# Side-chain swaps in a nanobody against a helix-turn-helix protein

The target was a helix-turn-helix DNA binding domain protein: MLSTGATISRTVENLLAIMVSEDRDRLAGSTVRRVYSEKLKALATHLGVSEAYLPRKIQAGTWDAKELDQLAEFFEMWPGDFVPGPGDAETETEKA

The starting nanobody, numbered sequentially along its chain: QVQLVESGGGLVQAGGSLRLSCAVSGRTFSIYSMGWFRQAPGKEREFVAGIDLNLRETYVADSAKGRFTISRDNAKNSVYLQMDSLKPEDTALYYCAAMKTSLFNLIDDEEFYDYWGQGTQVTVSS

Predicted complex (target, then binder):
């Protein structure tokens, strides 16, 4: 079972992986690791957090409602796309 | 809740090969990355190779590039380190480690690894 925060982090991780995969044809002269770093840096800038802090934030799953909106904007998704759906181990209702 | 057990270490002559195995058990669905680290006597532990299970990408430290290969067998819940062209300076205690997150740019940063095995000794004689 994953907490709501951990579920959001898993979604972020999967979406970053998708963005890197879509950029593979642009990787001439760059490595997957370098492109991943660029995407993580862009996300940190979008969220207004340091590059050093963002990995710890993802690992800890410490997301609030404002940050969820920012994630949705960055990845061009809806905030609901980041939270557990029906049948997941945990829902956001305990935090309302 | 995640357990990692290394095997395959031993004594080998320079130029030889070994394959290390890391068996993963427990709540394996929470593991997104795995890595191999090593620690020689009197030295700090250092990254050897890692695999991001989400991206399906690998990264190998410069000291091992071209000689070591990391791979995964999903059916056996195992990760392997194939070590070829071994040198005396490869002598170390080798650790398998696992990360709950898919942070590929940090695959070589031991501070982000949540689970660690006990280590398996590799000794390369000249």
């Amino acid at each position: 079972m994953l907490s709501t925060g951990a579920t959001i982090s898993r979604t972020v991780e999967n979406l970053l992986a998708i963005m890197v995969s879509e950029d593979r044809d642009r990787l001439a002269g760059s490595t997957v690791r370098r492109v991943y770093s660029e995407k993580l840096k862009a996300l940190a800038t979008h969220l207004g957090v340091s590059e050093a802090y963002l990995p710890r934030k993802i690992q800890a799953g410490t997301w609030d409602a404002k940050e969820l909106d920012q994630l949705a904007e960055f990845f061009e998704m809806w905030p609901g796309d980041f939270v557990p759906g029906p049948g997941d181990a945990e829902t956001e209702t305990e935090k309302a | 809740q995640v357990q990692l057990v290394e095997s395959g270490g031993g004594l080998v002559q320079a130029g030889g090969s070994l394959r290390l195995s890391c068996a993963v058990s427990g709540r394996t669905f929470s593991i997104y990355s795995m890595g191999w680290f090593r620690q020689a006597p009197g030295k700090e532990r250092e990254f050897v190779a890692g695999i991001d299970l989400n991206l399906r990408e690998t990264y190998v430290a410069d000291s091992a590039k071209g000689r070591f290969t990391i791979s995964r067998d999903n059916a056996k819940n195992s990760v392997y380190l194939q070590m070829d062209s071994l040198k005396p300076e490869d002598t170390a205690l080798y650790y398998c480690a696992a990360m709950k997150t898919s942070l590929f740019n940090l695959i070589d940063d031991e501070e982000f690894y949540d689970y660690w095995g006990q280590g398996t000794q590799v000794t390369v004689s000249s």

All structures and effects on binding described here were predicted by evaluating modelled interfaces, not measured.

## CDR3 and the target's arginines

Round 1 swapped Asn105 to Ile in CDR3, which was predicted to be harmful. Asn105 had rested against the target's Tyr36 while its backbone hydrogen-bonded to the target's Arg33. Isoleucine keeps those backbone atoms, but its branching may have strained the loop. The variant could not be placed reliably, and the starting design remained the current lead.

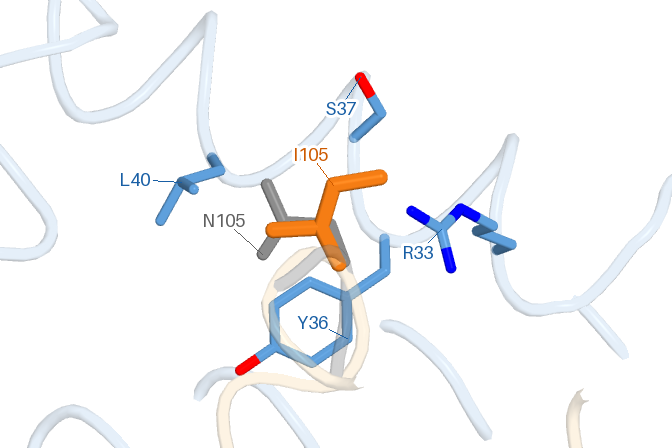
Asn105 to Ile near the target's Arg33 and Tyr36, with the old side chain gray, the new one orange and target residues blue. Each close-up shows one of several predicted models, with close polar atoms joined by dashes; the text goes by what most predictions agree on, which may be fewer bonds.

In round 2, Arg27 to Val with Phe112 to Asp was predicted to be very harmful, leaving no dependable model of the complex. Arg27, in CDR1, had only grazed the target's Met1, whereas Phe112, in CDR3, had lain against its Pro55 and Arg56 and made a backbone hydrogen bond to its Gln59. Trading that ring for a small charged group seemed the likelier cause, though neither swap was tested alone.

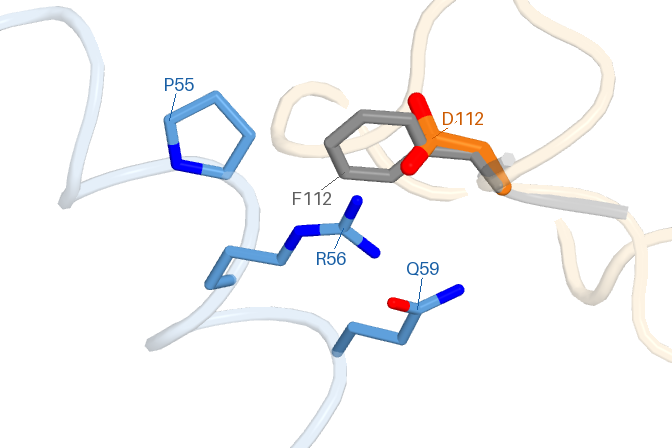
Phe112 to Asp, overlaid on the earlier pose, with the target's Pro55, Arg56 and Gln59.

Round 3 paired Glu57 to Leu with Glu111 to Tyr, and the prediction was harmful. Glu57, in CDR2, had formed a salt bridge with the target's Arg24 and leaned on its Val32; Glu111, in CDR3, had just brushed its Arg56. The new binding mode was uncertain, but removing acids from beside arginines plausibly cost electrostatic attraction.

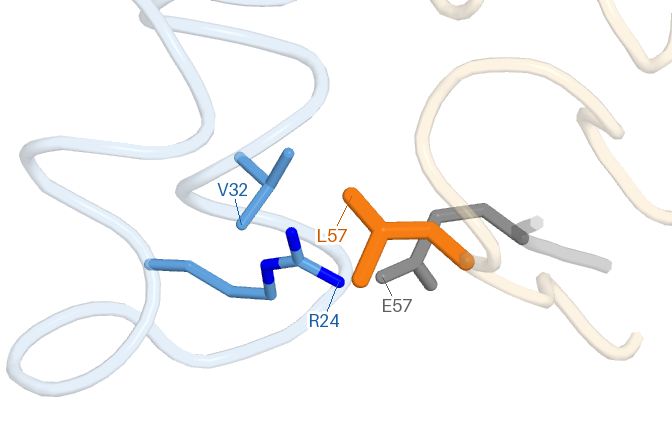
Glu57 to Leu beside the target's Arg24 and Val32.

## The Glu13 helix and the Pro55 patch

Round 4 brought Asn54 to Met and Phe112 to Trp, together predicted to be helpful. In CDR2, Asn54 had hydrogen-bonded to the target's Asn14 and the backbone of its Glu13; methionine instead lay along both residues and reached Ala17. Trp112 still covered the target's Pro55 and Arg56, and packed against Gln59 in place of the backbone hydrogen bond. The binder's Thr101 loosened its hold on Glu13 and Gln59. Broader packing apparently outweighed these losses, although the credit could not be divided. This variant became the current lead.

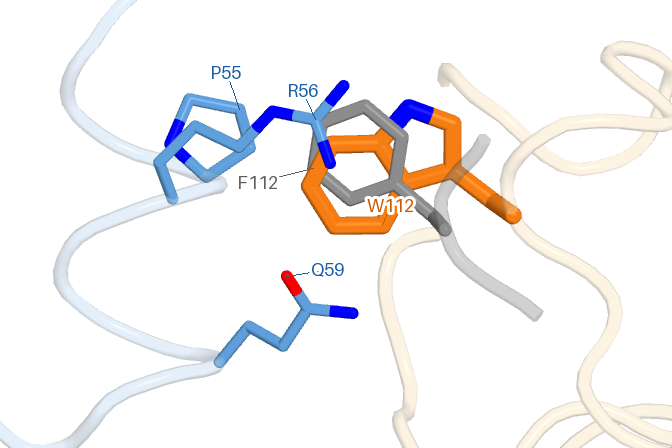
Phe112 to Trp against the target's Pro55, Arg56 and Gln59.

Tyr32 to Gln and Ser102 to Asn, in round 5, were predicted to do severe harm. Tyr32, in CDR1, had both packed against and hydrogen-bonded to the target's Arg10. Ser102, in CDR3, had nestled against the target's Glu13, its backbone bonding to that residue and Tyr36. No convincing complex emerged; the missing ring, crowding by asparagine, or both could have been responsible.

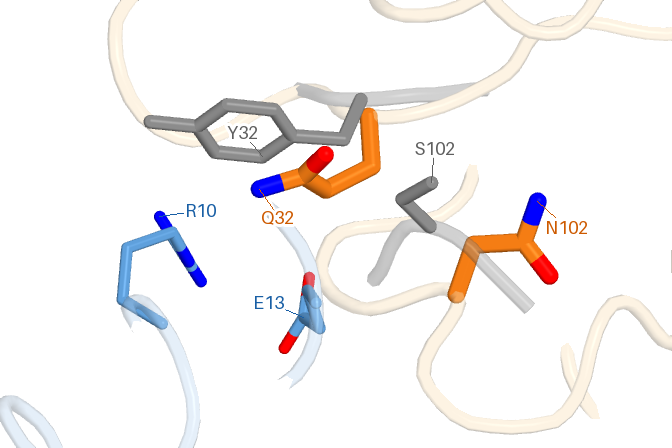
Ser102 to Asn and Tyr32 to Gln, overlaid on the earlier pose, near the target's Arg10 and Glu13.

Round 6 tried Thr101 to Gly alone, a swap predicted to be harmful. This CDR3 threonine had been in only faint contact with the target's Glu13 and Gln59, and glycine was just as marginal against Arg10 and Glu13. The binder's Phe29 even gained packing on the target's Leu2. The contacts did not explain the loss, though glycine may have made the loop too flexible.

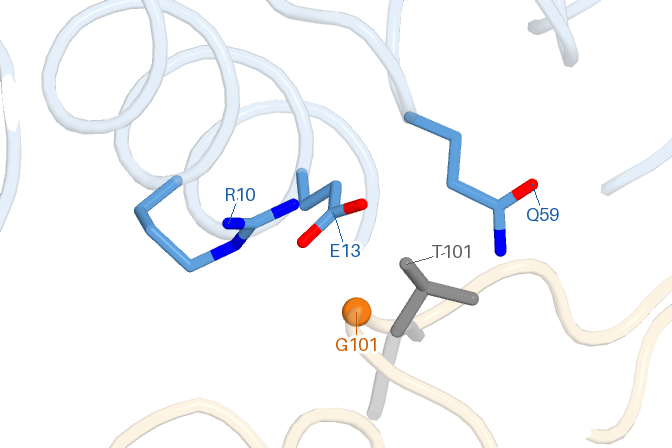
Thr101 to Gly among the target's Arg10, Glu13 and Gln59.

## Around Arg33 and Tyr36

Round 7 combined Phe104 to Ser with Asp108 to Asn, both in CDR3, and was predicted to be strongly harmful. Phe104 had packed against the target's Val32, Arg33 and Tyr36, while Asp108 had made a salt bridge to the same arginine. Serine cannot cover that surface and asparagine carries no charge, so either might explain why the modelled complex lost definition.

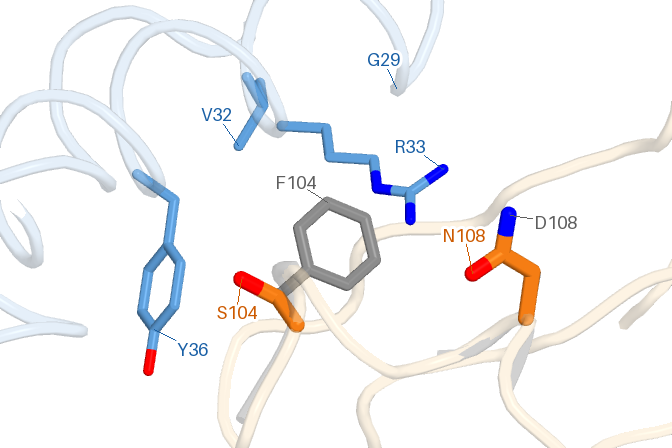
Phe104 to Ser and Asp108 to Asn, overlaid on the earlier pose, with the target's Val32, Arg33 and Tyr36.

For round 8, Glu57 to Asp with Tyr59 to Arg in CDR2, the prediction was again very harmful. In the current lead, Glu57 only packed on the target's Val32, while Tyr59 lay against its Ser30 and Arg33 and hydrogen-bonded to the latter. The variant's position was unresolved, but a new arginine could have repelled Arg33, and the shorter aspartate might have fallen short of Val32.

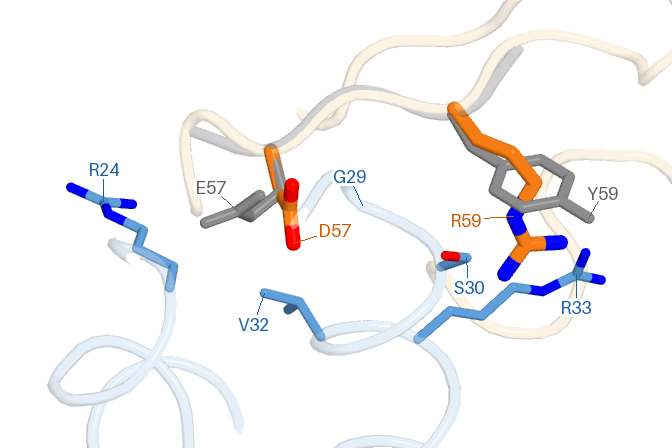
Glu57 to Asp and Tyr59 to Arg, overlaid on the earlier pose, near the target's Arg24, Val32 and Arg33.

Leu103 to Pro and Asp108 to Glu followed in round 9 and were predicted to be highly harmful, with no trustworthy fit to the target. Leu103 had given CDR3 a hydrophobic contact with the target's Pro55 and Ile58. Proline has less reach and constrains the backbone; glutamate keeps the charge that had paired with the target's Arg33 but holds it farther out. Their effects could not be separated.

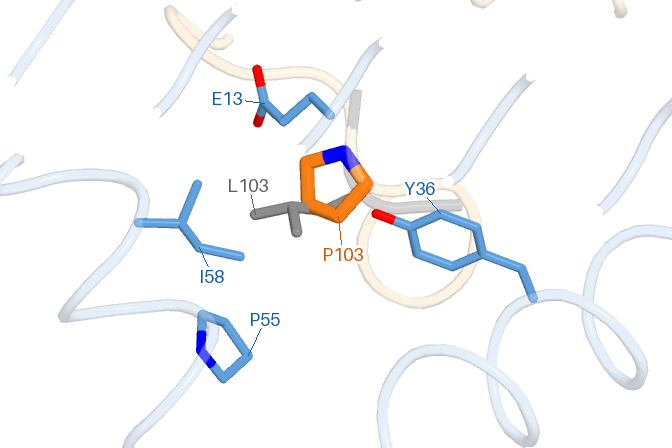
Leu103 to Pro near the target's Tyr36, Pro55 and Ile58.

Round 10, Tyr59 to Gln plus Phe104 to Met, was also predicted to be very harmful. Both rings had packed on the target's Arg33, with Tyr59 extending to its Ser30 and Phe104 to its Val32 and Tyr36. Glutamine can still hydrogen-bond and methionine is still hydrophobic, yet the nanobody found no well-defined seat. That suggested a flat aromatic face mattered at one or both positions.

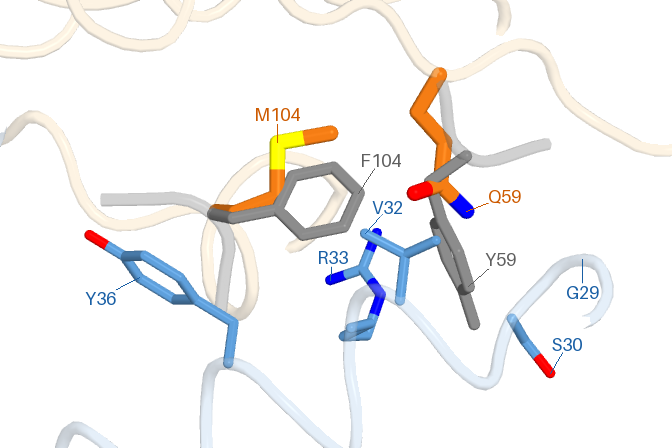
Phe104 to Met and Tyr59 to Gln around the target's Val32, Arg33 and Tyr36.

Ser102 to Pro was the sole swap of round 11, and its predicted effect was severely harmful. Serine's backbone had hydrogen-bonded to the target's Glu13 and Tyr36. Proline has no amide hydrogen to donate and restricts the chain's geometry, which probably disrupted this anchor, although the model was too uncertain to show how.

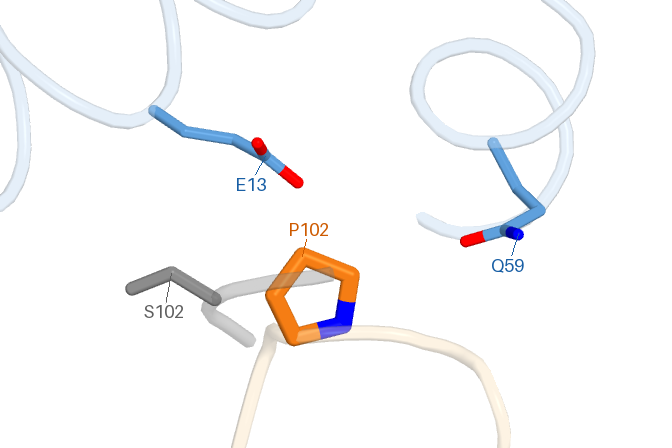
Ser102 to Pro near the target's Glu13 and Gln59.

Round 12 made Phe104 to Ser by itself, and this too was predicted to be strongly harmful. Without the ring that had spanned the target's Val32, Arg33 and Tyr36, no credible complex formed, even with the binder's Asp108 intact. This swap could thus account for round 7, leaving the cost of Asp108 to Asn unknown.

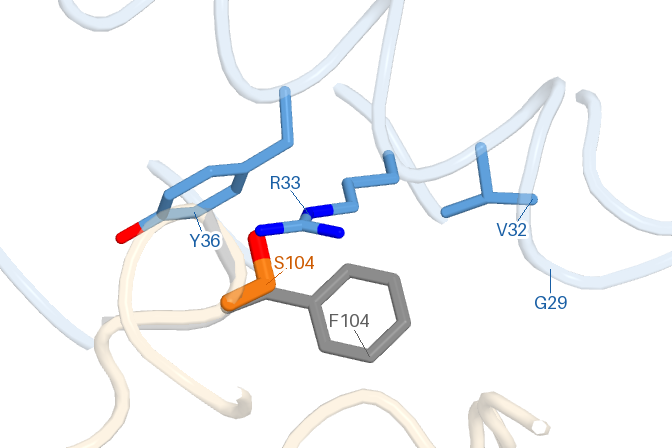
Phe104 to Ser, overlaid on the earlier pose, facing the target's Val32, Arg33 and Tyr36.

## Between Glu13 and Gln59, and the CDR2 flank

In round 13, Thr101 to Arg was predicted to be helpful. Where threonine had hardly reached the target, arginine formed a salt bridge with its Glu13, hydrogen-bonded to the backbone of its Ile58 and packed on its Gln59. Spanning that gap seemed to outweigh the drawback of bringing a positive charge near the target's Arg10. Arg101 joined Met54 and Trp112 in the current lead.

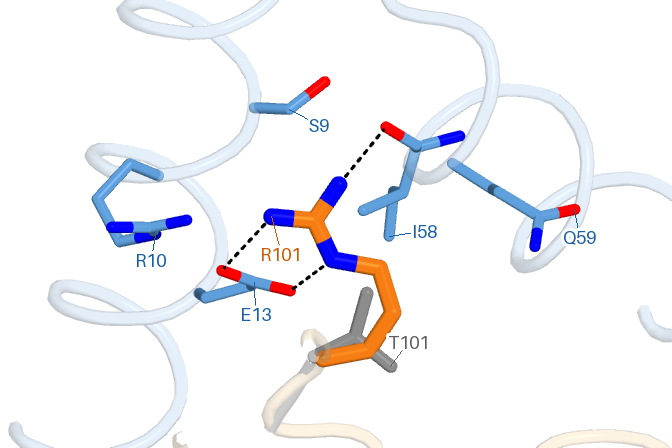
Thr101 to Arg among the target's Arg10, Glu13, Ile58 and Gln59.

Round 14 swapped Leu55 to Phe and Glu57 to Gly, with a very harmful predicted result. Leu55, in CDR2, had sat against the target's Ala17 and Tyr36, its backbone bonding to Arg24. In this lead Glu57 again had its salt bridge to the target's Arg24, alongside the Val32 contact. Glycine removes both, and a rigid phenyl ring may not have fitted leucine's space, but the ill-defined complex could not distinguish these causes.

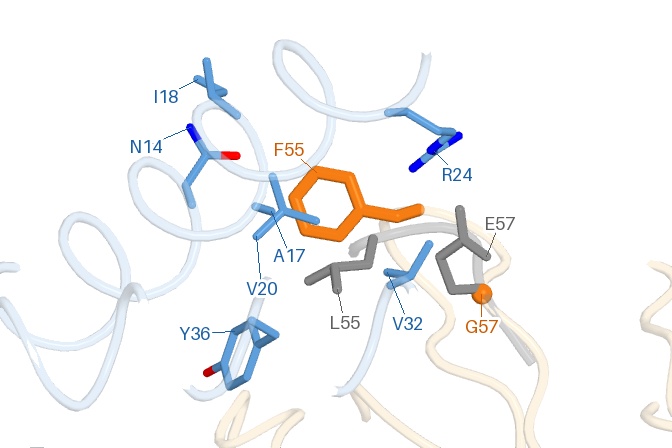
Leu55 to Phe and Glu57 to Gly, overlaid on the earlier pose, with the target's Ala17, Arg24, Val32 and Tyr36.

Tyr32 to Gly and Arg101 to Gly, in round 15, were predicted to be highly harmful. They removed the side chains that had engaged the target's Arg10 on one hand and its Glu13, Ile58 and Gln59 on the other, and no reliable arrangement was found. Glycine at 101 had already been unfavorable in round 6, so Tyr32's share remained unclear.

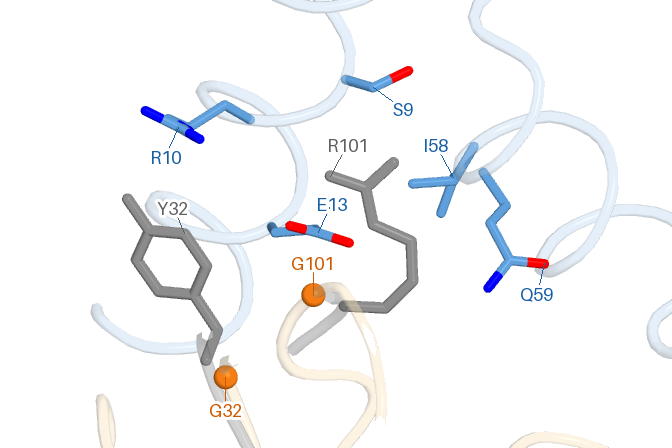
Arg101 to Gly and Tyr32 to Gly near the target's Arg10, Glu13 and Gln59.

Round 16 introduced Leu55 to Met and Arg101 to His, a combination predicted to be helpful. Met55 lost the backbone bond to the target's Arg24 but kept Ala17 and Tyr36 and added Val20. His101 hydrogen-bonded to the target's Glu13 and stayed against its Gln59, giving up the salt bridge and the Ile58 bond while avoiding the like-charge encounter with Arg10. The binder's Leu103 also gained packing on Ile58. Better hydrophobic fit, less repulsion or both may have contributed, and both swaps were kept.

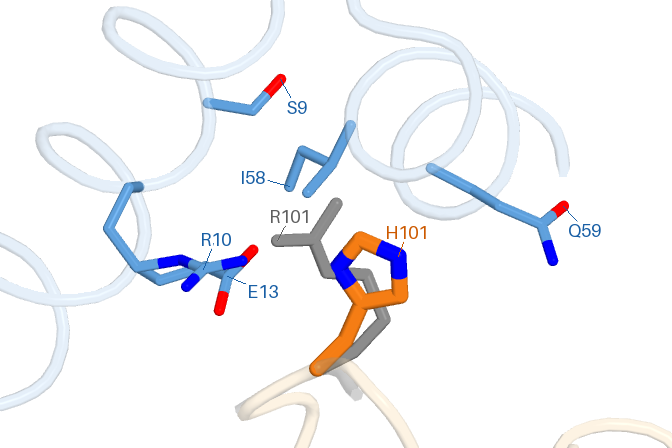
Arg101 to His among the target's Arg10, Glu13, Ile58 and Gln59.

## What the target favors

The best design overall carried Met54, Met55, His101 and Trp112. It had a confidently modelled interface and was predicted to bind far better than the start.

Its sequence: QVQLVESGGGLVQAGGSLRLSCAVSGRTFSIYSMGWFRQAPGKEREFVAGIDLMMRETYVADSAKGRFTISRDNAKNSVYLQMDSLKPEDTALYYCAAMKHSLFNLIDDEEWYDYWGQGTQVTVSS

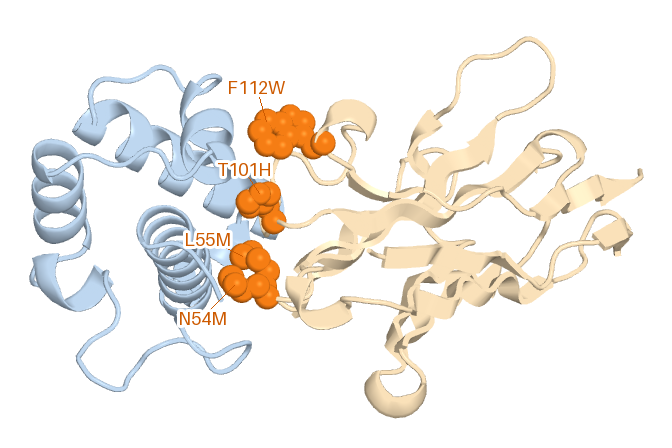
The final complex, with the target pale blue, the binder pale orange and the side chains that differ from the start as orange spheres.

The predictions favored a CDR3 core with aromatic Phe104 against the target's Val32, Arg33 and Tyr36, and small Ser102 bonding through its backbone to Glu13 and Tyr36. Asn105 was preferred to isoleucine beside them. The binder's Tyr59 and acidic Asp108 also engaged the target's Arg33, and Tyr32 covered its Arg10, though these were only ever changed in pairs. The same caveat applied to Glu57, whose salt bridge to the target's Arg24 was absent from the final model.

Around this core, the models favored hydrophobic packing: Leu103, Leu106 and Trp112 over the target's Pro55 patch, and flexible methionines at 54 and 55 along its helix from Glu13 to Val20. Position 101 did best with a polar side chain able to bond to the target's Glu13 and reach its Gln59.

The clearest things to avoid were serine at 104, proline at 102, glycine at 101 and isoleucine at 105, each predicted to be harmful alone. The paired swaps also argued, less directly, against removing aromatic rings or acids from beside the target's arginines.